# Mutating a nanobody against a DUF3562 domain-containing protein

The target is a DUF3562 domain-containing protein from Paraherbaspirillum soli, possibly a single domain of it.

Target sequence: MLNKALYTDSQDHLRHLHYIKLLAEELKRPVQEITPVYEEILMLLKEQAQIHDYLAIFVSRRVRLTFHKISQARSAGQDWRQLI

Starting nanobody, numbered sequentially: QVQLQESGGGLVQAGGSLRLSCAAAGRINSNGFVGWFRQAPGKEREFVGTMDWGDGNTYYADSVKGRFIISRDNAKNTVYLQMNSLKPEDTAVYYCAAERPTRSLLRIDFYWGQGTQVTVSS

In silico complex, binder last:
Amino acid sequence: MLNKALYTDSQDHLRHLHYIKLLAEELKRPVQEITPVYEEILMLLKEQAQIHDYLAIFVSRRVRLTFHKISQARSAGQDWRQLI
Amino acid sequence: QVQLQESGGGLVQAGGSLRLSCAAAGRINSNGFVGWFRQAPGKEREFVGTMDWGDGNTYYADSVKGRFIISRDNAKNTVYLQMNSLKPEDTAVYYCAAERPTRSLLRIDFYWGQGTQVTVSS
């Protein structure tokens, strides 16, 4: 419901958007598919980390692994959160 | 199950260079990051740079880009931080950190070294 603080400011948002776009190209998937996975992982890691300036790199690694697991899953529509 | 030992710190004049080493004992996660953080007196620990241990790609904080270079020697299980064009604001304890394997991708954890002091005088 309240989603206001995922990005610290517009520069932070653009930084993460850049990584989302790179992931979409790399993984050959639409940005619309990458974005919810990326943002969920970012939100959860931000809760744990005091230092946020490296998070895009670490989130990106996790997104790659998540989509690798999605590609290996046999059931259509399986919730990716259960894979990670 | 990974022990990290930093070395190579010391006193250096502004504009100088220094190379830090981080020797790892134990198995480094080939799917994880190994890198460097630093903490100046009275400040919180901050990110310096990291290397993806799998593909060797490096990533840096804006404050050090172009001046610091991370490299590794796989045979020695060692990561290095080459620090060039040092400034007094680089004065800090430098910590090596290796990403710990976790059961969940929704967690992040590190093994940490004990730190090595770098002092840059003007």

All structures and outcomes here come from computation, not from experiment.

## Trial 1: phenylalanine 33 to tryptophan, tyrosine 59 to glycine

Applied to the starting binder, these mutations are predicted to be detrimental to binding. Trp33 keeps the old ring's contacts with target Ile57, Phe58 and Arg61, but Gly59 nearly loses touch with Ile57. Binder Glu99 replaces Asp52 in a salt bridge to target Arg61. Uncovering Ile57 may contribute to the decline.

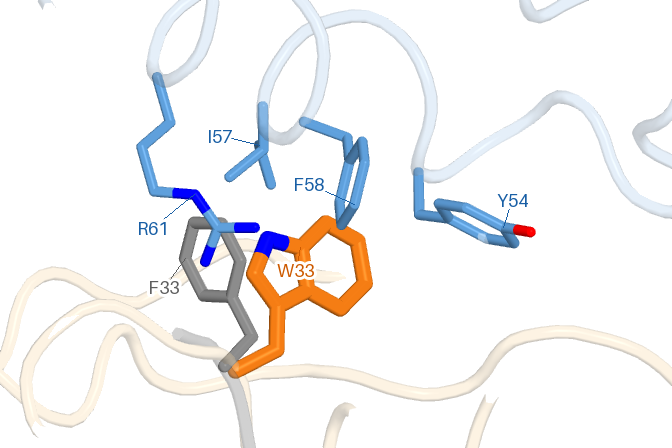
Phenylalanine 33 (gray) to tryptophan (orange), with target Tyr54, Ile57, Phe58 and Arg61 in blue. These views use one predicted model apiece and draw its polar contacts as dashes; a bond that most other predictions lack is treated as absent in the text.

## Trial 2: phenylalanine 33 to leucine, aspartate 52 to glycine

When these mutations are applied, binding should weaken. Leu33 no longer reaches target Ile57, and Gly52 lacks the carboxylate that paired with target Arg61. Either loss could be responsible.

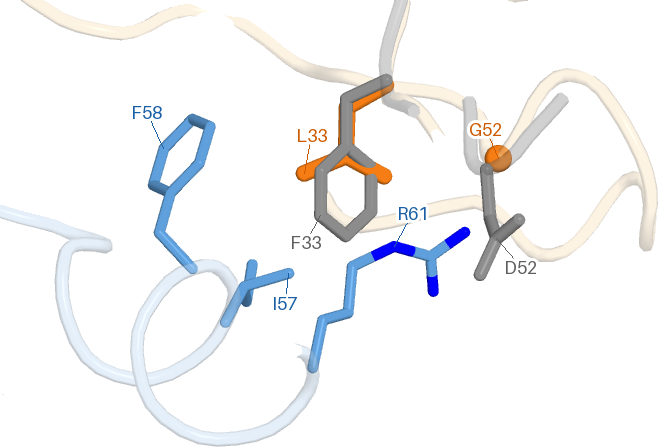
Phenylalanine 33 to leucine and aspartate 52 to glycine, with target Ile57, Phe58 and Arg61.

## Trial 3: phenylalanine 33 to histidine, glutamate 99 to proline

Predicted affinity falls sharply. Both original side chains lie against target Phe58, and Glu99 pairs with target Arg62. The mutant cannot be placed reliably, so the loss of these contacts is only a plausible cause.

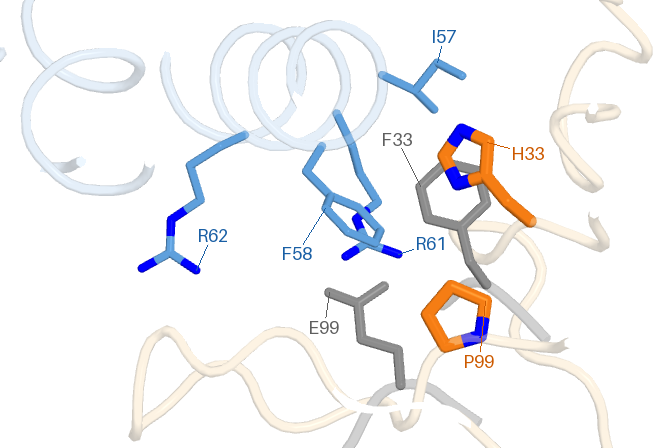
Phenylalanine 33 to histidine and glutamate 99 to proline, with target Phe58, Arg61 and Arg62.

## Trial 4: aspartate 52 to tryptophan, phenylalanine 110 to valine

This pair is predicted to be highly detrimental to binding. It removes the acid facing target Arg61 and the ring covering target Tyr54 and Phe58. The modelled complex is too uncertain to show what replaces them.

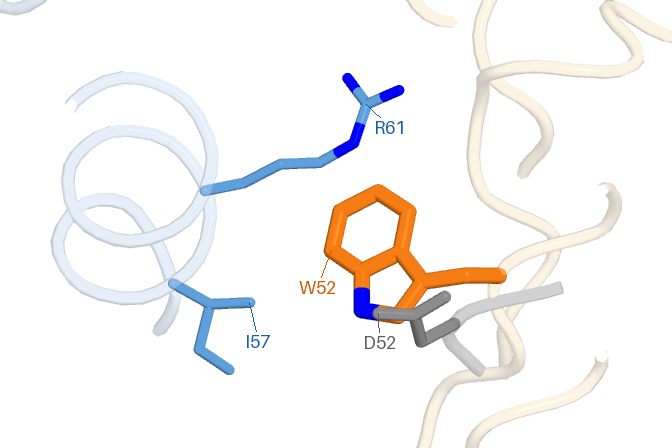
Aspartate 52 to tryptophan, with target Ile57 and Arg61.

## Trial 5: leucine 105 to serine, leucine 106 to phenylalanine

With both applied, binding should persist about unchanged. Ser105 keeps a backbone hydrogen bond to target Arg62 but sheds leucine's packing. Phe106 adds contact with target Leu45 and Arg62, perhaps offsetting this and several lost polar interactions.

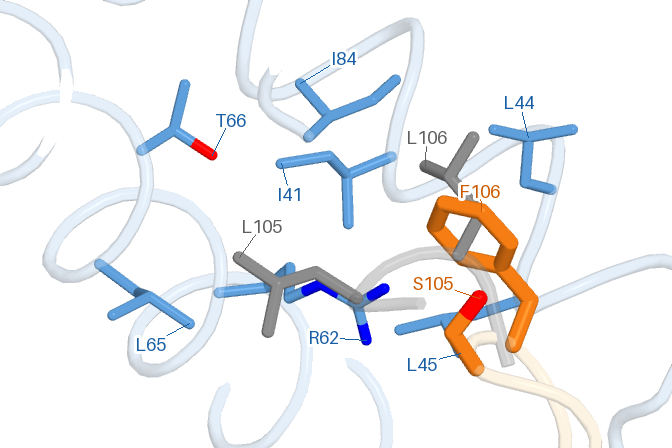
Leucine 105 to serine and leucine 106 to phenylalanine, with target Leu44, Leu45, Arg62 and Ile84.

## Trial 6: leucine 106 to phenylalanine

Predicted affinity stays roughly level. The ring gains target Ile41 and Trp80, while the backbone hydrogen bond to target Gln48 disappears, apparently an even trade.

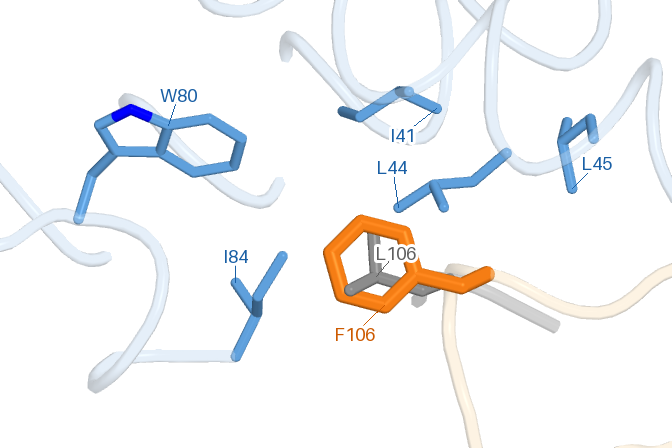
Leucine 106 to phenylalanine, with target Ile41, Leu44, Trp80 and Ile84.

## Trial 7: tyrosine 59 to arginine, arginine 107 to lysine

These mutations are predicted to harm binding. Arg59 still rests on target Ile57, but Lys107 loses the backbone hydrogen bond to target Arg62. That loss, or a new charge beside a nonpolar residue, may be the cost.

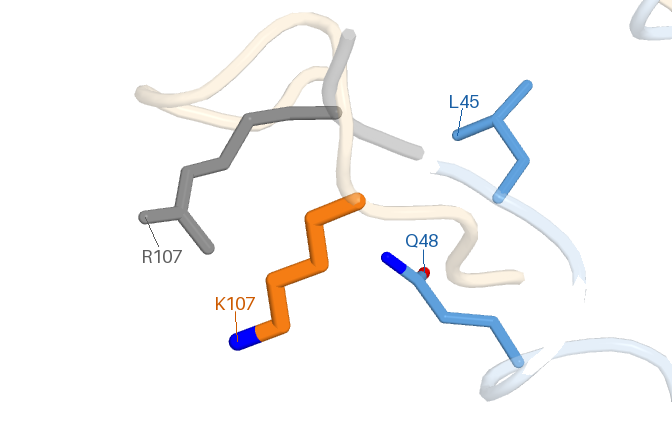
Arginine 107 to lysine, with target Leu45 and Gln48.

## Trial 8: phenylalanine 33 to leucine, leucine 105 to methionine

When this pair is introduced, binding should weaken. Leu33 retains the ring's partners this time, but Met105 loses target Leu65 and the backbone hydrogen bond to target Arg62. The binder's CDR3 loop may sit less snugly.

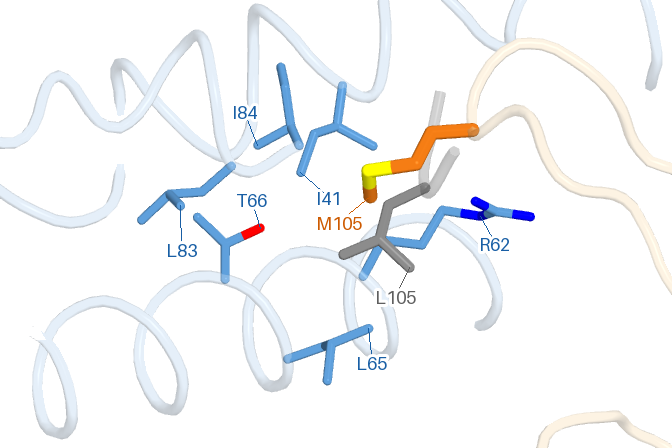
Leucine 105 to methionine, with target Arg62, Leu65 and Ile84.

## Trial 9: tyrosine 59 to phenylalanine, leucine 106 to alanine

Predicted affinity rises, and this variant replaces the starting design as the running best. Phe59 still covers target Ile57. Ala106 gives up target Ile84 but keeps Leu44 and the hydrogen bond to Gln48.

Binder Ala61 and Asp62 now engage target Tyr54, while binder Phe37 leaves it. The nanobody seems to settle differently, although neither mutation can be credited alone.

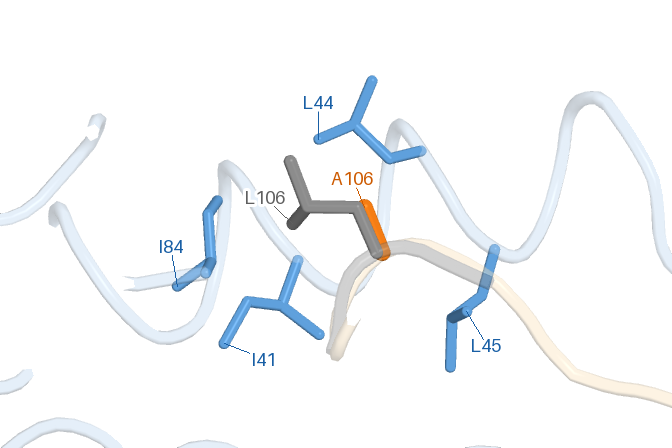
Leucine 106 to alanine, with target Ile41, Leu44, Leu45 and Ile84.

## Trial 10: serine 104 to arginine

Applied to the running best, this mutation is predicted to benefit binding, and it is kept. Serine only grazes target Ile84, whereas arginine lies against it. Binder Leu105 also trades packing on target Arg62 for Lys69 and gains a main-chain hydrogen bond with Leu83. The longer side chain may help secure the target's C-terminal end.

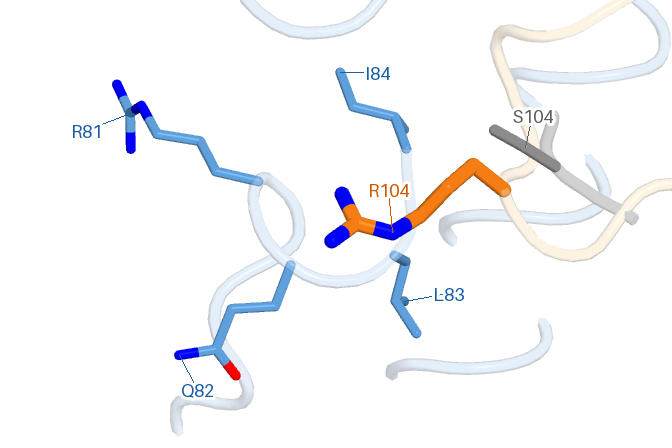
Serine 104 to arginine, with target Arg81, Gln82, Leu83 and Ile84.

## Trial 11: isoleucine 108 to glutamate, phenylalanine 110 to leucine

With these mutations, binding should remain much the same, so the running best stands. Both positions leave target Phe58, and Glu108 also leaves Leu45 and Arg62. Its hydrogen bonds to the backbone of target Gln50 and Ile51 may compensate for the lost packing.

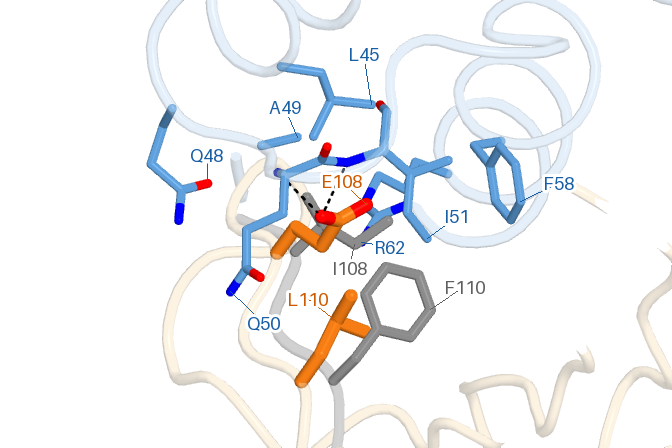
Isoleucine 108 to glutamate and phenylalanine 110 to leucine, with target Gln48, Gln50, Ile51 and Phe58.

## Trial 12: leucine 105 to isoleucine, aspartate 109 to tyrosine

This pair is predicted to be beneficial for binding, and both mutations join the running best. Ile105 keeps all of leucine's contacts and adds packing against target Arg62. Tyr109, like the aspartate, only brushes the target. A closer fit at 105 is plausible, but removing the charge at 109 could also matter.

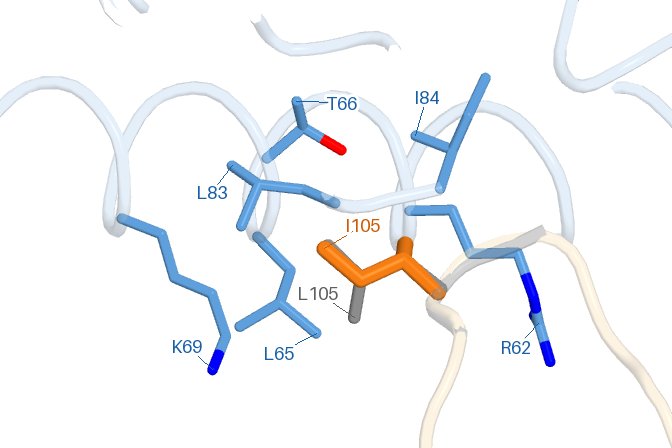
Leucine 105 to isoleucine, with target Arg62, Leu65, Thr66, Lys69, Leu83 and Ile84.

## Trial 13: arginine 104 to methionine, isoleucine 105 to valine

When both are applied, binding should weaken greatly. Met104 lets go of target Ile84, and the shorter Val105 loses target Thr66, Lys69 and Leu83. The main-chain hydrogen bonds to Leu83 and Ile84 vanish, suggesting a looser hold on the target's C-terminus.

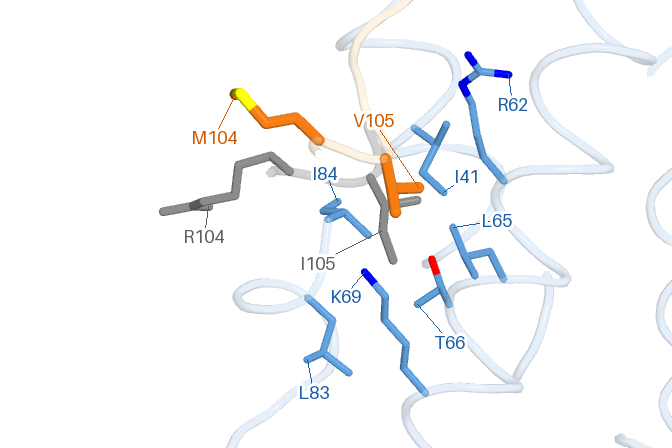
Arginine 104 to methionine and isoleucine 105 to valine, with target Thr66, Lys69, Leu83 and Ile84.

## Trial 14: arginine 103 to glutamine, isoleucine 105 to phenylalanine

Predicted affinity drops steeply. Gln103 loses only a glancing contact with target Leu83. Phe105 packs against just Leu65 and Ile84 of the target and forfeits the hydrogen bond with Leu83. The ring may fit poorly, though its effect is not isolated.

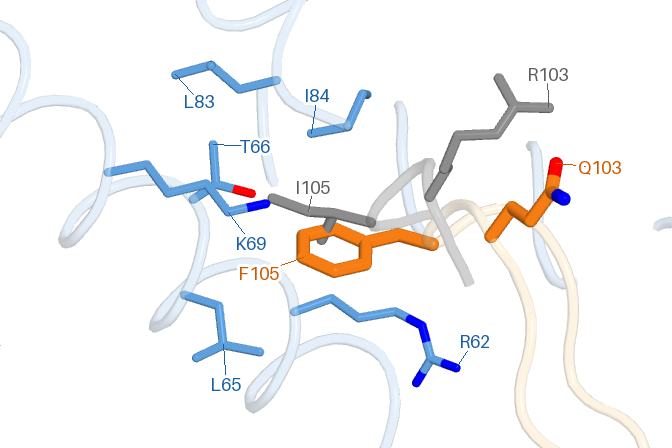
Arginine 103 to glutamine and isoleucine 105 to phenylalanine, with target Leu65, Leu83 and Ile84.

## Trial 15: alanine 106 to arginine

This mutation is predicted to be strongly detrimental to binding. In the running best, Ala106 nestles among target Ile41, Leu44 and Ile84, with backbone hydrogen bonds to Gln48 and Ile84. Arginine makes only marginal contact, probably because a long, charged side chain suits this nonpolar patch poorly.

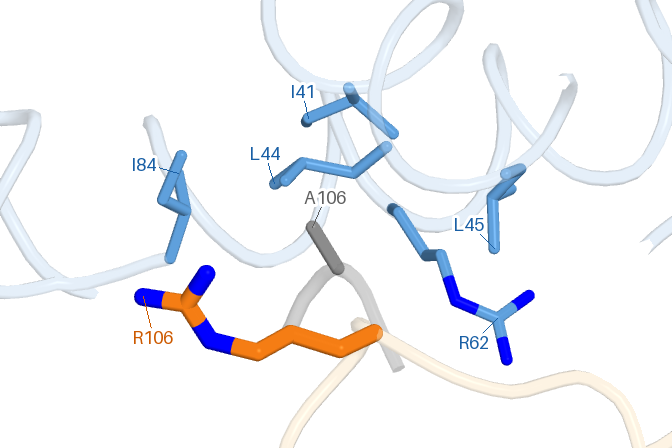
Alanine 106 to arginine, with target Ile41, Leu44, Leu45 and Ile84.

## Trial 16: alanine 106 to isoleucine

When isoleucine is introduced, binding should weaken greatly. It keeps target Leu44, Gln48 and Ile84 as partners but loses Ile41 and the main-chain hydrogen bond with Ile84. Binder Phe47 also leaves target Ile57 and Phe58. Even nonpolar bulk seems to disturb the seating that alanine allows.

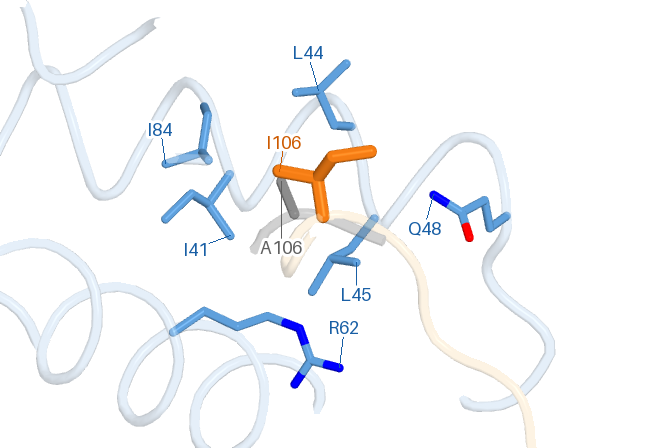
Alanine 106 to isoleucine, with target Ile41, Leu44, Gln48 and Ile84.

## The final design

The overall best comes from trial 12 and is predicted to bind far better than the start, with a confidently modelled interface. It carries Phe59, Arg104, Ile105, Ala106 and Tyr109.

Final sequence: QVQLQESGGGLVQAGGSLRLSCAAAGRINSNGFVGWFRQAPGKEREFVGTMDWGDGNTFYADSVKGRFIISRDNAKNTVYLQMNSLKPEDTAVYYCAAERPTRRIARIYFYWGQGTQVTVSS

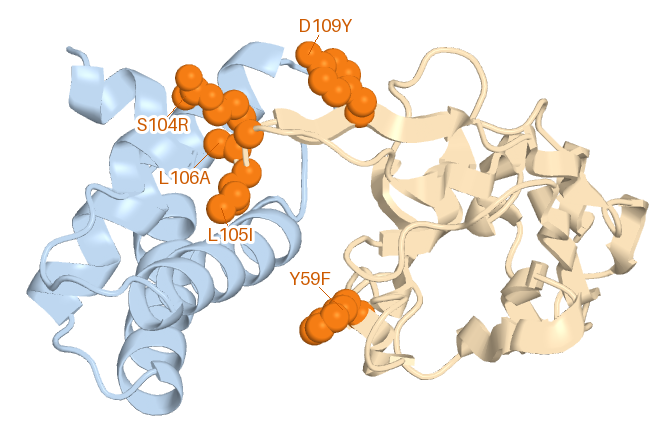
The final complex, with the target pale blue, the binder pale orange and the mutated side chains as orange spheres.

## What this target wants from a binder

The predictions favor a CDR3 that lies close against the target's helices and its terminal Leu83 and Ile84. They prefer arginine at binder position 104, isoleucine at 105 and a small alanine at 106, with the backbone free to form hydrogen bonds. Nonpolar Ile108 and Phe110 cover target Phe58, although a glutamate and leucine pair does about as well.

Elsewhere, they favor phenylalanines at binder positions 33, 47 and 59 around target Ile57, and acids at 52 and 99 opposite target Arg61 and Arg62.

The clearest thing to avoid is arginine or isoleucine in place of Ala106. Replacing Phe33, removing either acid, or putting valine or phenylalanine at 105 also looks unfavorable, though that evidence comes only from paired mutations.